# Fitting a minibinder to ribosomal protein uL29

The target is uL29, a protein of the large ribosomal subunit, from an unclassified member of the Microgenomates group. The site is a helical surface where methionine and tyrosine side chains lie among positively charged residues.

Target sequence: MKRKDKIQIHTMNKTELASQIQAIGEQIKKMKMERYTKPAKNVHEITIAKRKYAIMKTVLSQKHQGESV

Starting minibinder, 92 residues: SPRLFNLVLSTLVEIEDGLDDGRPVTAEQIERLRRYNRRLAREPASPRVDQVLTALVRELPRIARRTRSPARARAIRAVLAEARAIRRRVRQ

Structure prediction before any mutation:
């Protein structure tokens, strides 16, 4: 995952993060379904997307925790 | 039945999504797969039926390995054995 993407993720507000998390989650679901219906699959793309998804969820959790403090 | 095939594949993706997010396979998901096997056993033999059963045969061992509950892992392997038996009949 690119440094620019990590910086952008940390600067998003909770609403933007939640929207992006939903969008990448749908993208991952689509890619997983395509593995069964198409002859060639790029497993690397799913791995990259899953890493971005995990980072975004962690950052969102951090922003919720910061608000509780 | 294109709807049945989509239900099977989307359930496998749902399970994988859950496992990726630290959520274990549920008894309800396993029961859905068991019901899908029974429906697939009634389908006319076709390349599409074979494709769906092949997805089950490929993915269920992976799901079982990622399942910590011995009882649930055993249930997943039972579904796998059923899917393998159905696919053998389809390929005859």

The binder meets the site with helices 1 and 3. Each mutant is made from the best design so far, the incumbent, and compared with it. Every structure and binding outcome here is predicted by computation, and none is measured.

## The acidic side of helix 1 and its surroundings

Binder Glu16, on helix 1, lies against target Lys32 and forms a salt bridge with target Arg35. What does E16R do?

Prediction: Computed binding goes down sharply, and no reliable bound arrangement emerges. Arginine probably replaces attraction with repulsion beside these positive residues, though its greater length may also matter.

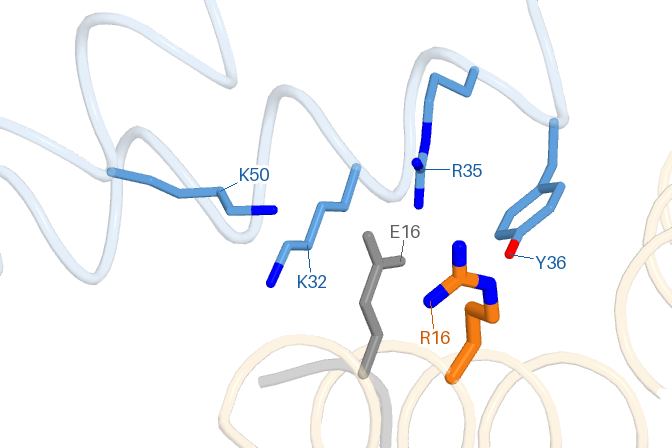
E16R is overlaid on the incumbent's pose, with the old side chain gray, the new one orange, and target Lys32, Arg35, Tyr36 and Lys50 blue. Only one of the repeated predictions is pictured each time, with dashes for its possible hydrogen bonds; the text counts only contacts that most of the models share.

One turn along, binder Asp20 forms salt bridges with target Lys32 and Lys50. How does the neutral replacement D20Q fare?

Prediction: Computed binding goes far down, leaving the binder's placement uncertain. Glutamine can form hydrogen bonds but not salt bridges, which suggests that the negative charge matters here.

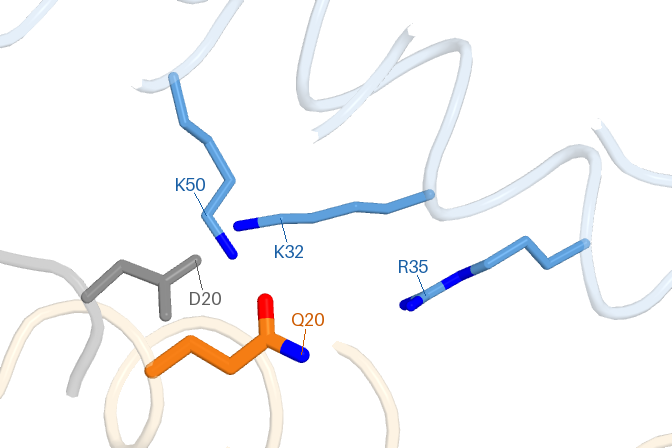
D20Q is overlaid on the incumbent's pose beside target Lys32, Arg35 and Lys50.

Binder Leu12 on helix 1 only grazes target Tyr36, while Ala55 on helix 3 rests against it. What follows from L12F and A55K together?

Prediction: Computed binding drops steeply, with no dependable model of the complex. Larger side chains may crowd the tyrosine, but neither mutation can be blamed individually.

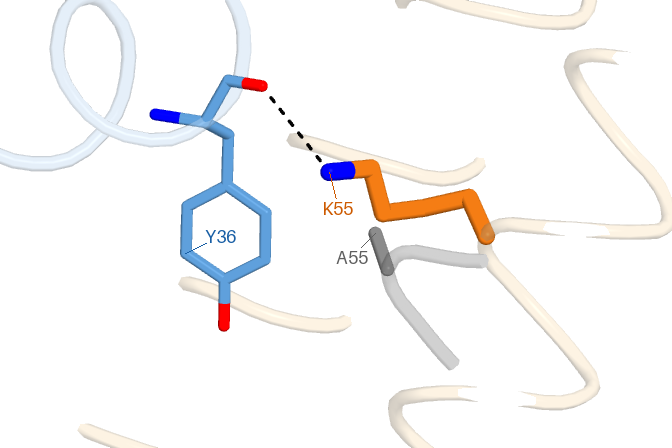
A55K is shown with target Tyr36.

What if E16Y puts an aromatic ring in place of the binder glutamate that meets target Lys32 and Arg35?

Prediction: Computed binding goes down by a wide margin, and the new contacts cannot be established. Lost charge and added bulk are both plausible causes. The starting design remains the incumbent.

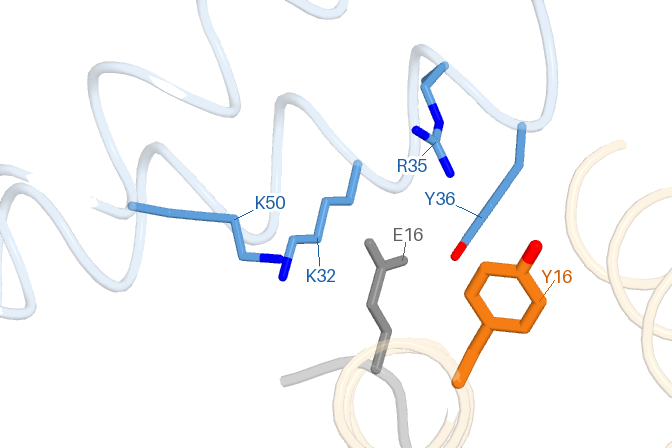
E16Y appears among target Lys32, Arg35, Tyr36 and Lys50.

## Around target Tyr36

Binder Leu9 on helix 1 touches target Met33 and Tyr36, and Glu59 on helix 3 touches the same tyrosine. Which way do L9Y and E59V move the design?

Prediction: Computed binding goes up, and both mutations enter the incumbent. Tyr9 keeps the leucine's partners and also reaches target Thr37, while Val59 stays against Tyr36. Binder Arg58 gains a hydrogen bond to the Tyr36 backbone, and binder Ala55 loses its contact. A broader ring and a nonpolar valine may cover this patch better, though their contributions cannot be separated.

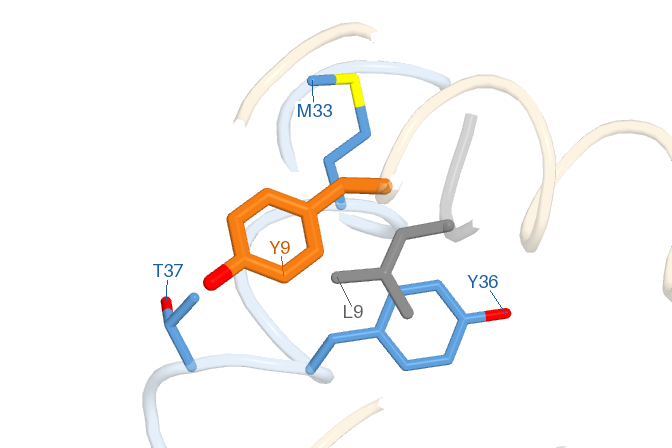
L9Y is shown with target Met33, Tyr36 and Thr37.

Binder Arg62, on helix 3, makes only glancing contact with target Tyr36. Does reversing its charge with R62E matter?

Prediction: Computed binding goes down. Glu62 has no lasting partner on the target. Elsewhere, binder Ala55 returns to Tyr36 and binder Asp17 stops packing against target Lys32. These contacts offer little explanation, although extra acid might disturb the binder's own charge pairing.

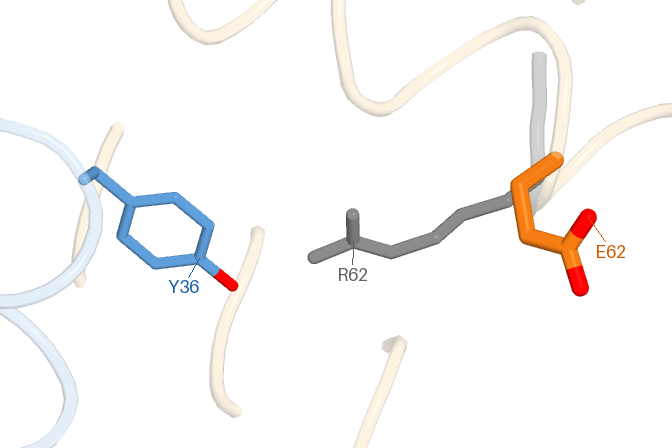
R62E is drawn with target Tyr36.

In this incumbent, binder Glu16 makes a hydrogen bond to target Tyr36. What happens when E16D keeps the charge and shortens the side chain?

Prediction: Down goes computed binding, and steeply, with no convincing placement on the target. Charge alone appears insufficient, perhaps because aspartate is too short to reach the tyrosine.

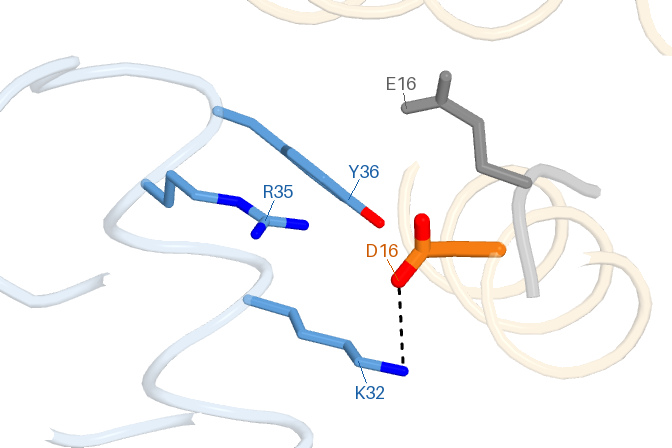
E16D is shown with target Lys32, Arg35 and Tyr36.

Binder Val59 leans on target Tyr36 from helix 3. What is the effect of V59P?

Prediction: Computed binding falls a long way, and the bound structure becomes uncertain. Proline lacks the backbone amide hydrogen that helical bonding uses, so it probably distorts helix 3.

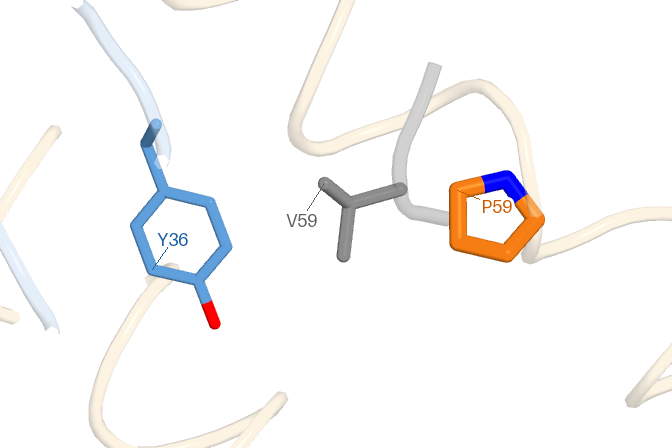
V59P is overlaid on the incumbent's pose next to target Tyr36.

How does the design respond when E16A trims binder Glu16, a hydrogen-bond partner of target Tyr36, to a methyl group?

Prediction: Computed binding goes down heavily, and no trustworthy complex results. Alanine's side chain cannot supply that hydrogen bond, which is a likely reason.

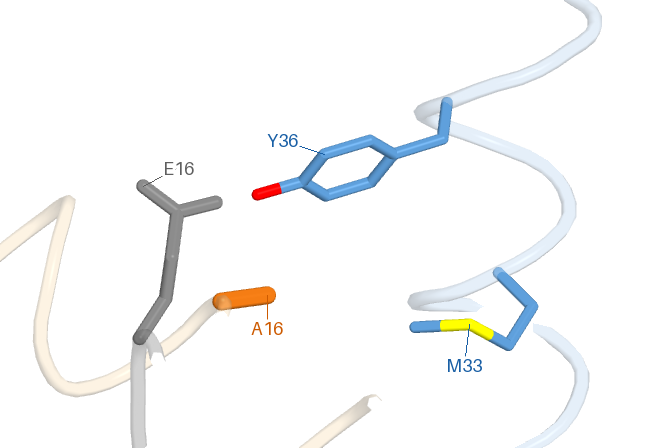
E16A appears with target Met33 and Tyr36.

With Tyr9 and Val59 now in the binder, and Glu16 bonded to target Tyr36, what does E16Y do in this setting?

Prediction: Once again computed binding goes far down, without a settled arrangement. Tyrosine has a hydroxyl, but its rigid ring presumably cannot put that group where glutamate's tip sits.

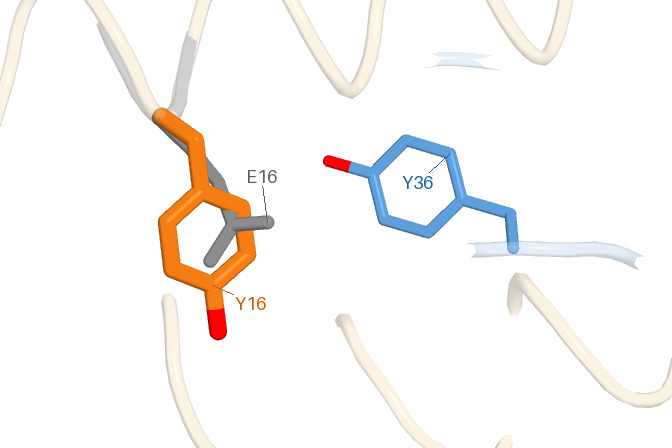
E16Y is overlaid on the incumbent's pose beside target Tyr36.

Binder Tyr9 spans target Met33, Tyr36 and Thr37. Where does Y9Q take the design?

Prediction: It sends computed binding sharply down, and the binder cannot be placed reliably. Both leucine and tyrosine support a modelled interface here, so polar glutamine probably offers too little hydrophobic surface.

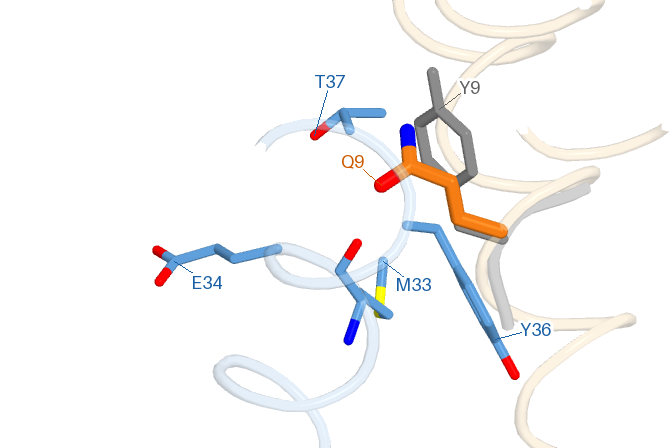
Y9Q is shown with target Met33, Glu34, Tyr36 and Thr37.

E16Q keeps the length of binder Glu16 but turns the acid that bonds to target Tyr36 into an amide. What is the result?

Prediction: Computed binding goes down, though less than with the other replacements here. Gln16 keeps the hydrogen bond. Binder Leu12 loses its backbone bond to Tyr36, and binder Val13 and Asp17 lose packing against target Tyr36 and Lys32, respectively. Meanwhile, binder Ser10 picks up target Met33, and binder Ala55 picks up Tyr36. Matching reach seems to preserve the interface, with glutamate's charge adding something further.

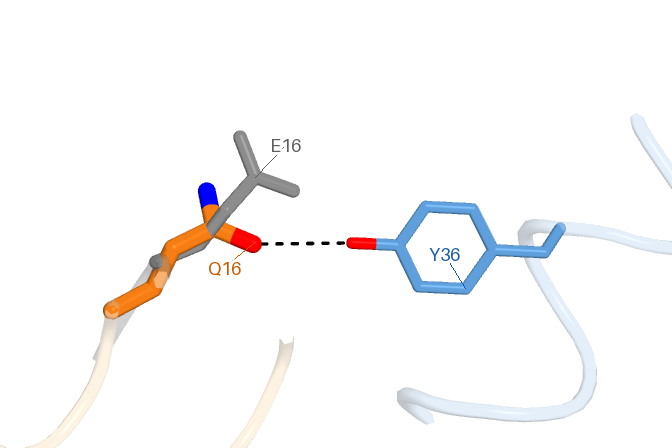
E16Q is drawn beside target Tyr36.

## The middle of helix 1 and its neighbours

Binder Asp17 lies against target Lys32 and forms a salt bridge with it. What comes of exchanging this small acid for a large aromatic with D17W?

Prediction: Computed binding goes up, making this mutant the incumbent. Trp17 contacts target Gly25, Ile28, Lys29, Lys32 and Tyr53. Binder Ser10 also gains contact with target Met33, and binder Val13 with target Lys29. Glycine likely leaves room for the ring, while the neighbouring side chains, including the lysines' hydrocarbon stems, provide enough nonpolar surface to outweigh the lost salt bridge.

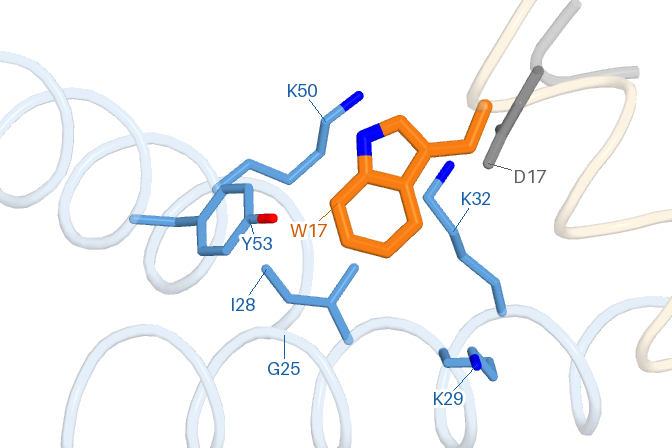
D17W is shown among target Gly25, Ile28, Lys29, Lys32, Lys50 and Tyr53.

Binder Glu16 still bonds to target Tyr36, and binder Val59 still rests on it. With Trp17 present, how do E16A and V59E fare together?

Prediction: Computed binding goes down greatly, and no clear binding mode remains. E16A alone has a similar effect on the previous incumbent, so it could account for this result. The share due to V59E is unknown.

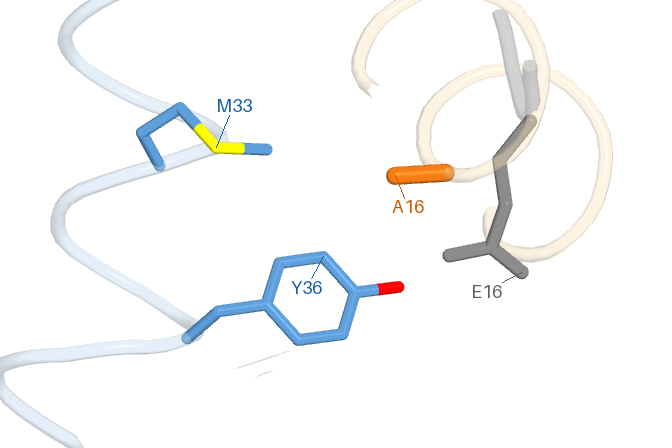
E16A is drawn with target Met33 and Tyr36.

## Along target Met33

Near the start of helix 1, binder Asn6 touches target Met33. What does N6W change?

Prediction: Computed binding holds about level, and the incumbent keeps Asn6. Trp6 touches the same methionine and finds no new partner, so its extra surface apparently goes unused.

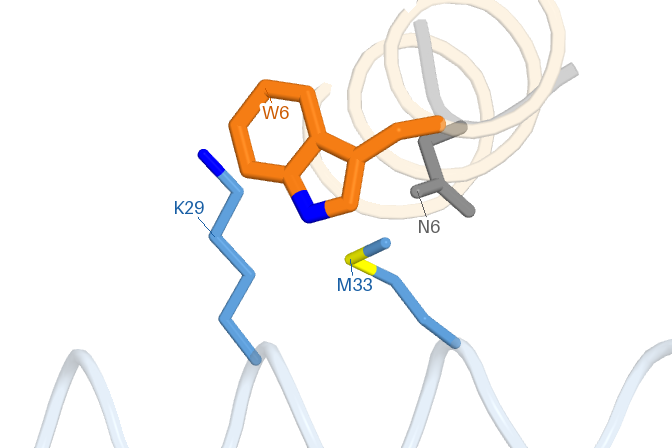
N6W appears with target Lys29 and Met33.

Binder Ser10, one turn further along, also lies against target Met33. How does S10V compare?

Prediction: With valine, computed binding goes down. Val10 still touches Met33, so the contacts do not explain the decline. A branched side chain may fit the available space less well.

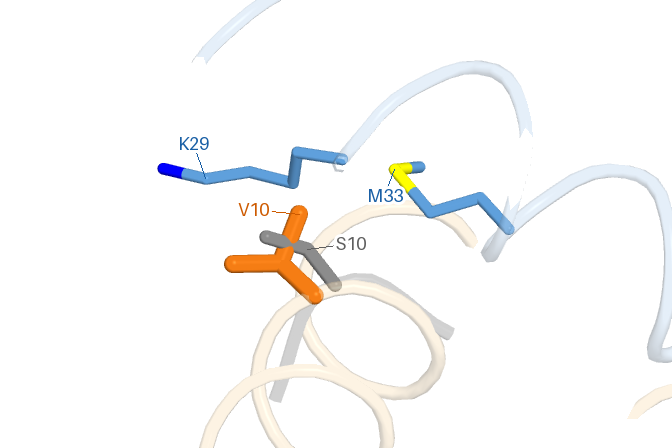
S10V is shown beside target Lys29 and Met33.

Binder Val13, on helix 1, sits among target Lys29, Lys32, Met33 and Tyr36. What happens when V13A makes it smaller?

Prediction: Computed binding goes up, and the mutation is kept. Ala13 still touches Lys29, Lys32 and Met33, and its backbone forms a hydrogen bond with Tyr36. Binder Trp17 and Asp20 now pack against target Lys50, and Asp20 regains its salt bridge with Lys32, while binder Gln51 loses contact with target Thr37. Alanine favors helices, and its small size may let the two proteins settle closer together.

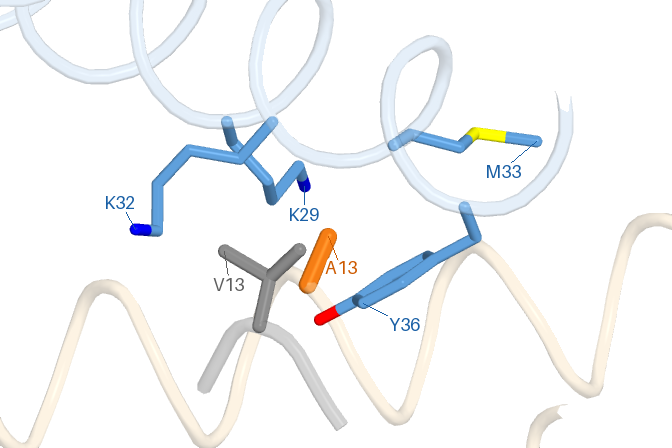
V13A is shown with target Lys29, Lys32, Met33 and Tyr36.

## The whole interface

The best design carries L9Y, V13A, D17W and E59V, and its computed binding is far above that of the start.

Final sequence: SPRLFNLVYSTLAEIEWGLDDGRPVTAEQIERLRRYNRRLAREPASPRVDQVLTALVRVLPRIARRTRSPARARAIRAVLAEARAIRRRVRQ

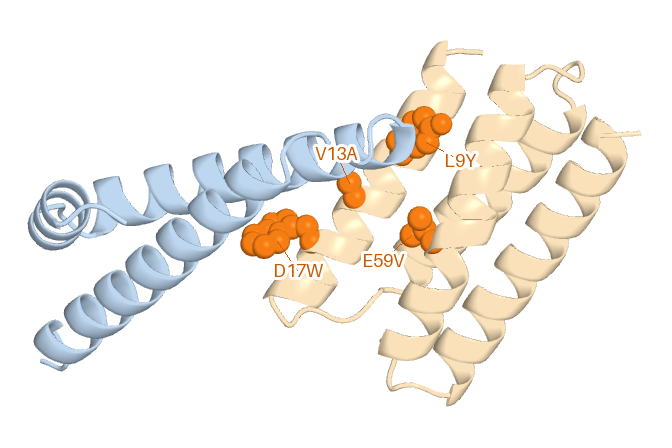
The final complex shows the target in pale blue and the binder in pale orange, with side chains that differ from the start as orange spheres.

The predictions favor a binder whose helix 1 carries most of the interface. Around target Met33 and Tyr36, they favor a large side chain with hydrophobic surface at binder position 9, serine over valine at 10, and a small alanine at 13. Position 16 does best with glutamate, which offers both reach and charge for bonding to Tyr36. Binder Val59 meets that tyrosine from helix 3, although its benefit is seen only together with Tyr9.

Further along, the predictions favor tryptophan at binder position 17, lying against target Gly25, Ile28 and Tyr53 and bonding to the Gly25 backbone. They also favor an acid at position 20 to pair with target Lys32 and Lys50. Binder Asp21 adds modelled bonds to target Tyr53 and Lys57, though no mutant tests it.

The changes to avoid, by these predictions, are replacing binder Glu16, putting glutamine at 9 or 20, placing proline at 59, reversing the charge at 62, and combining L12F with A55K. Added bulk appears useful where it reaches new target surface, as at position 17, while the enclosed position 13 does better with less.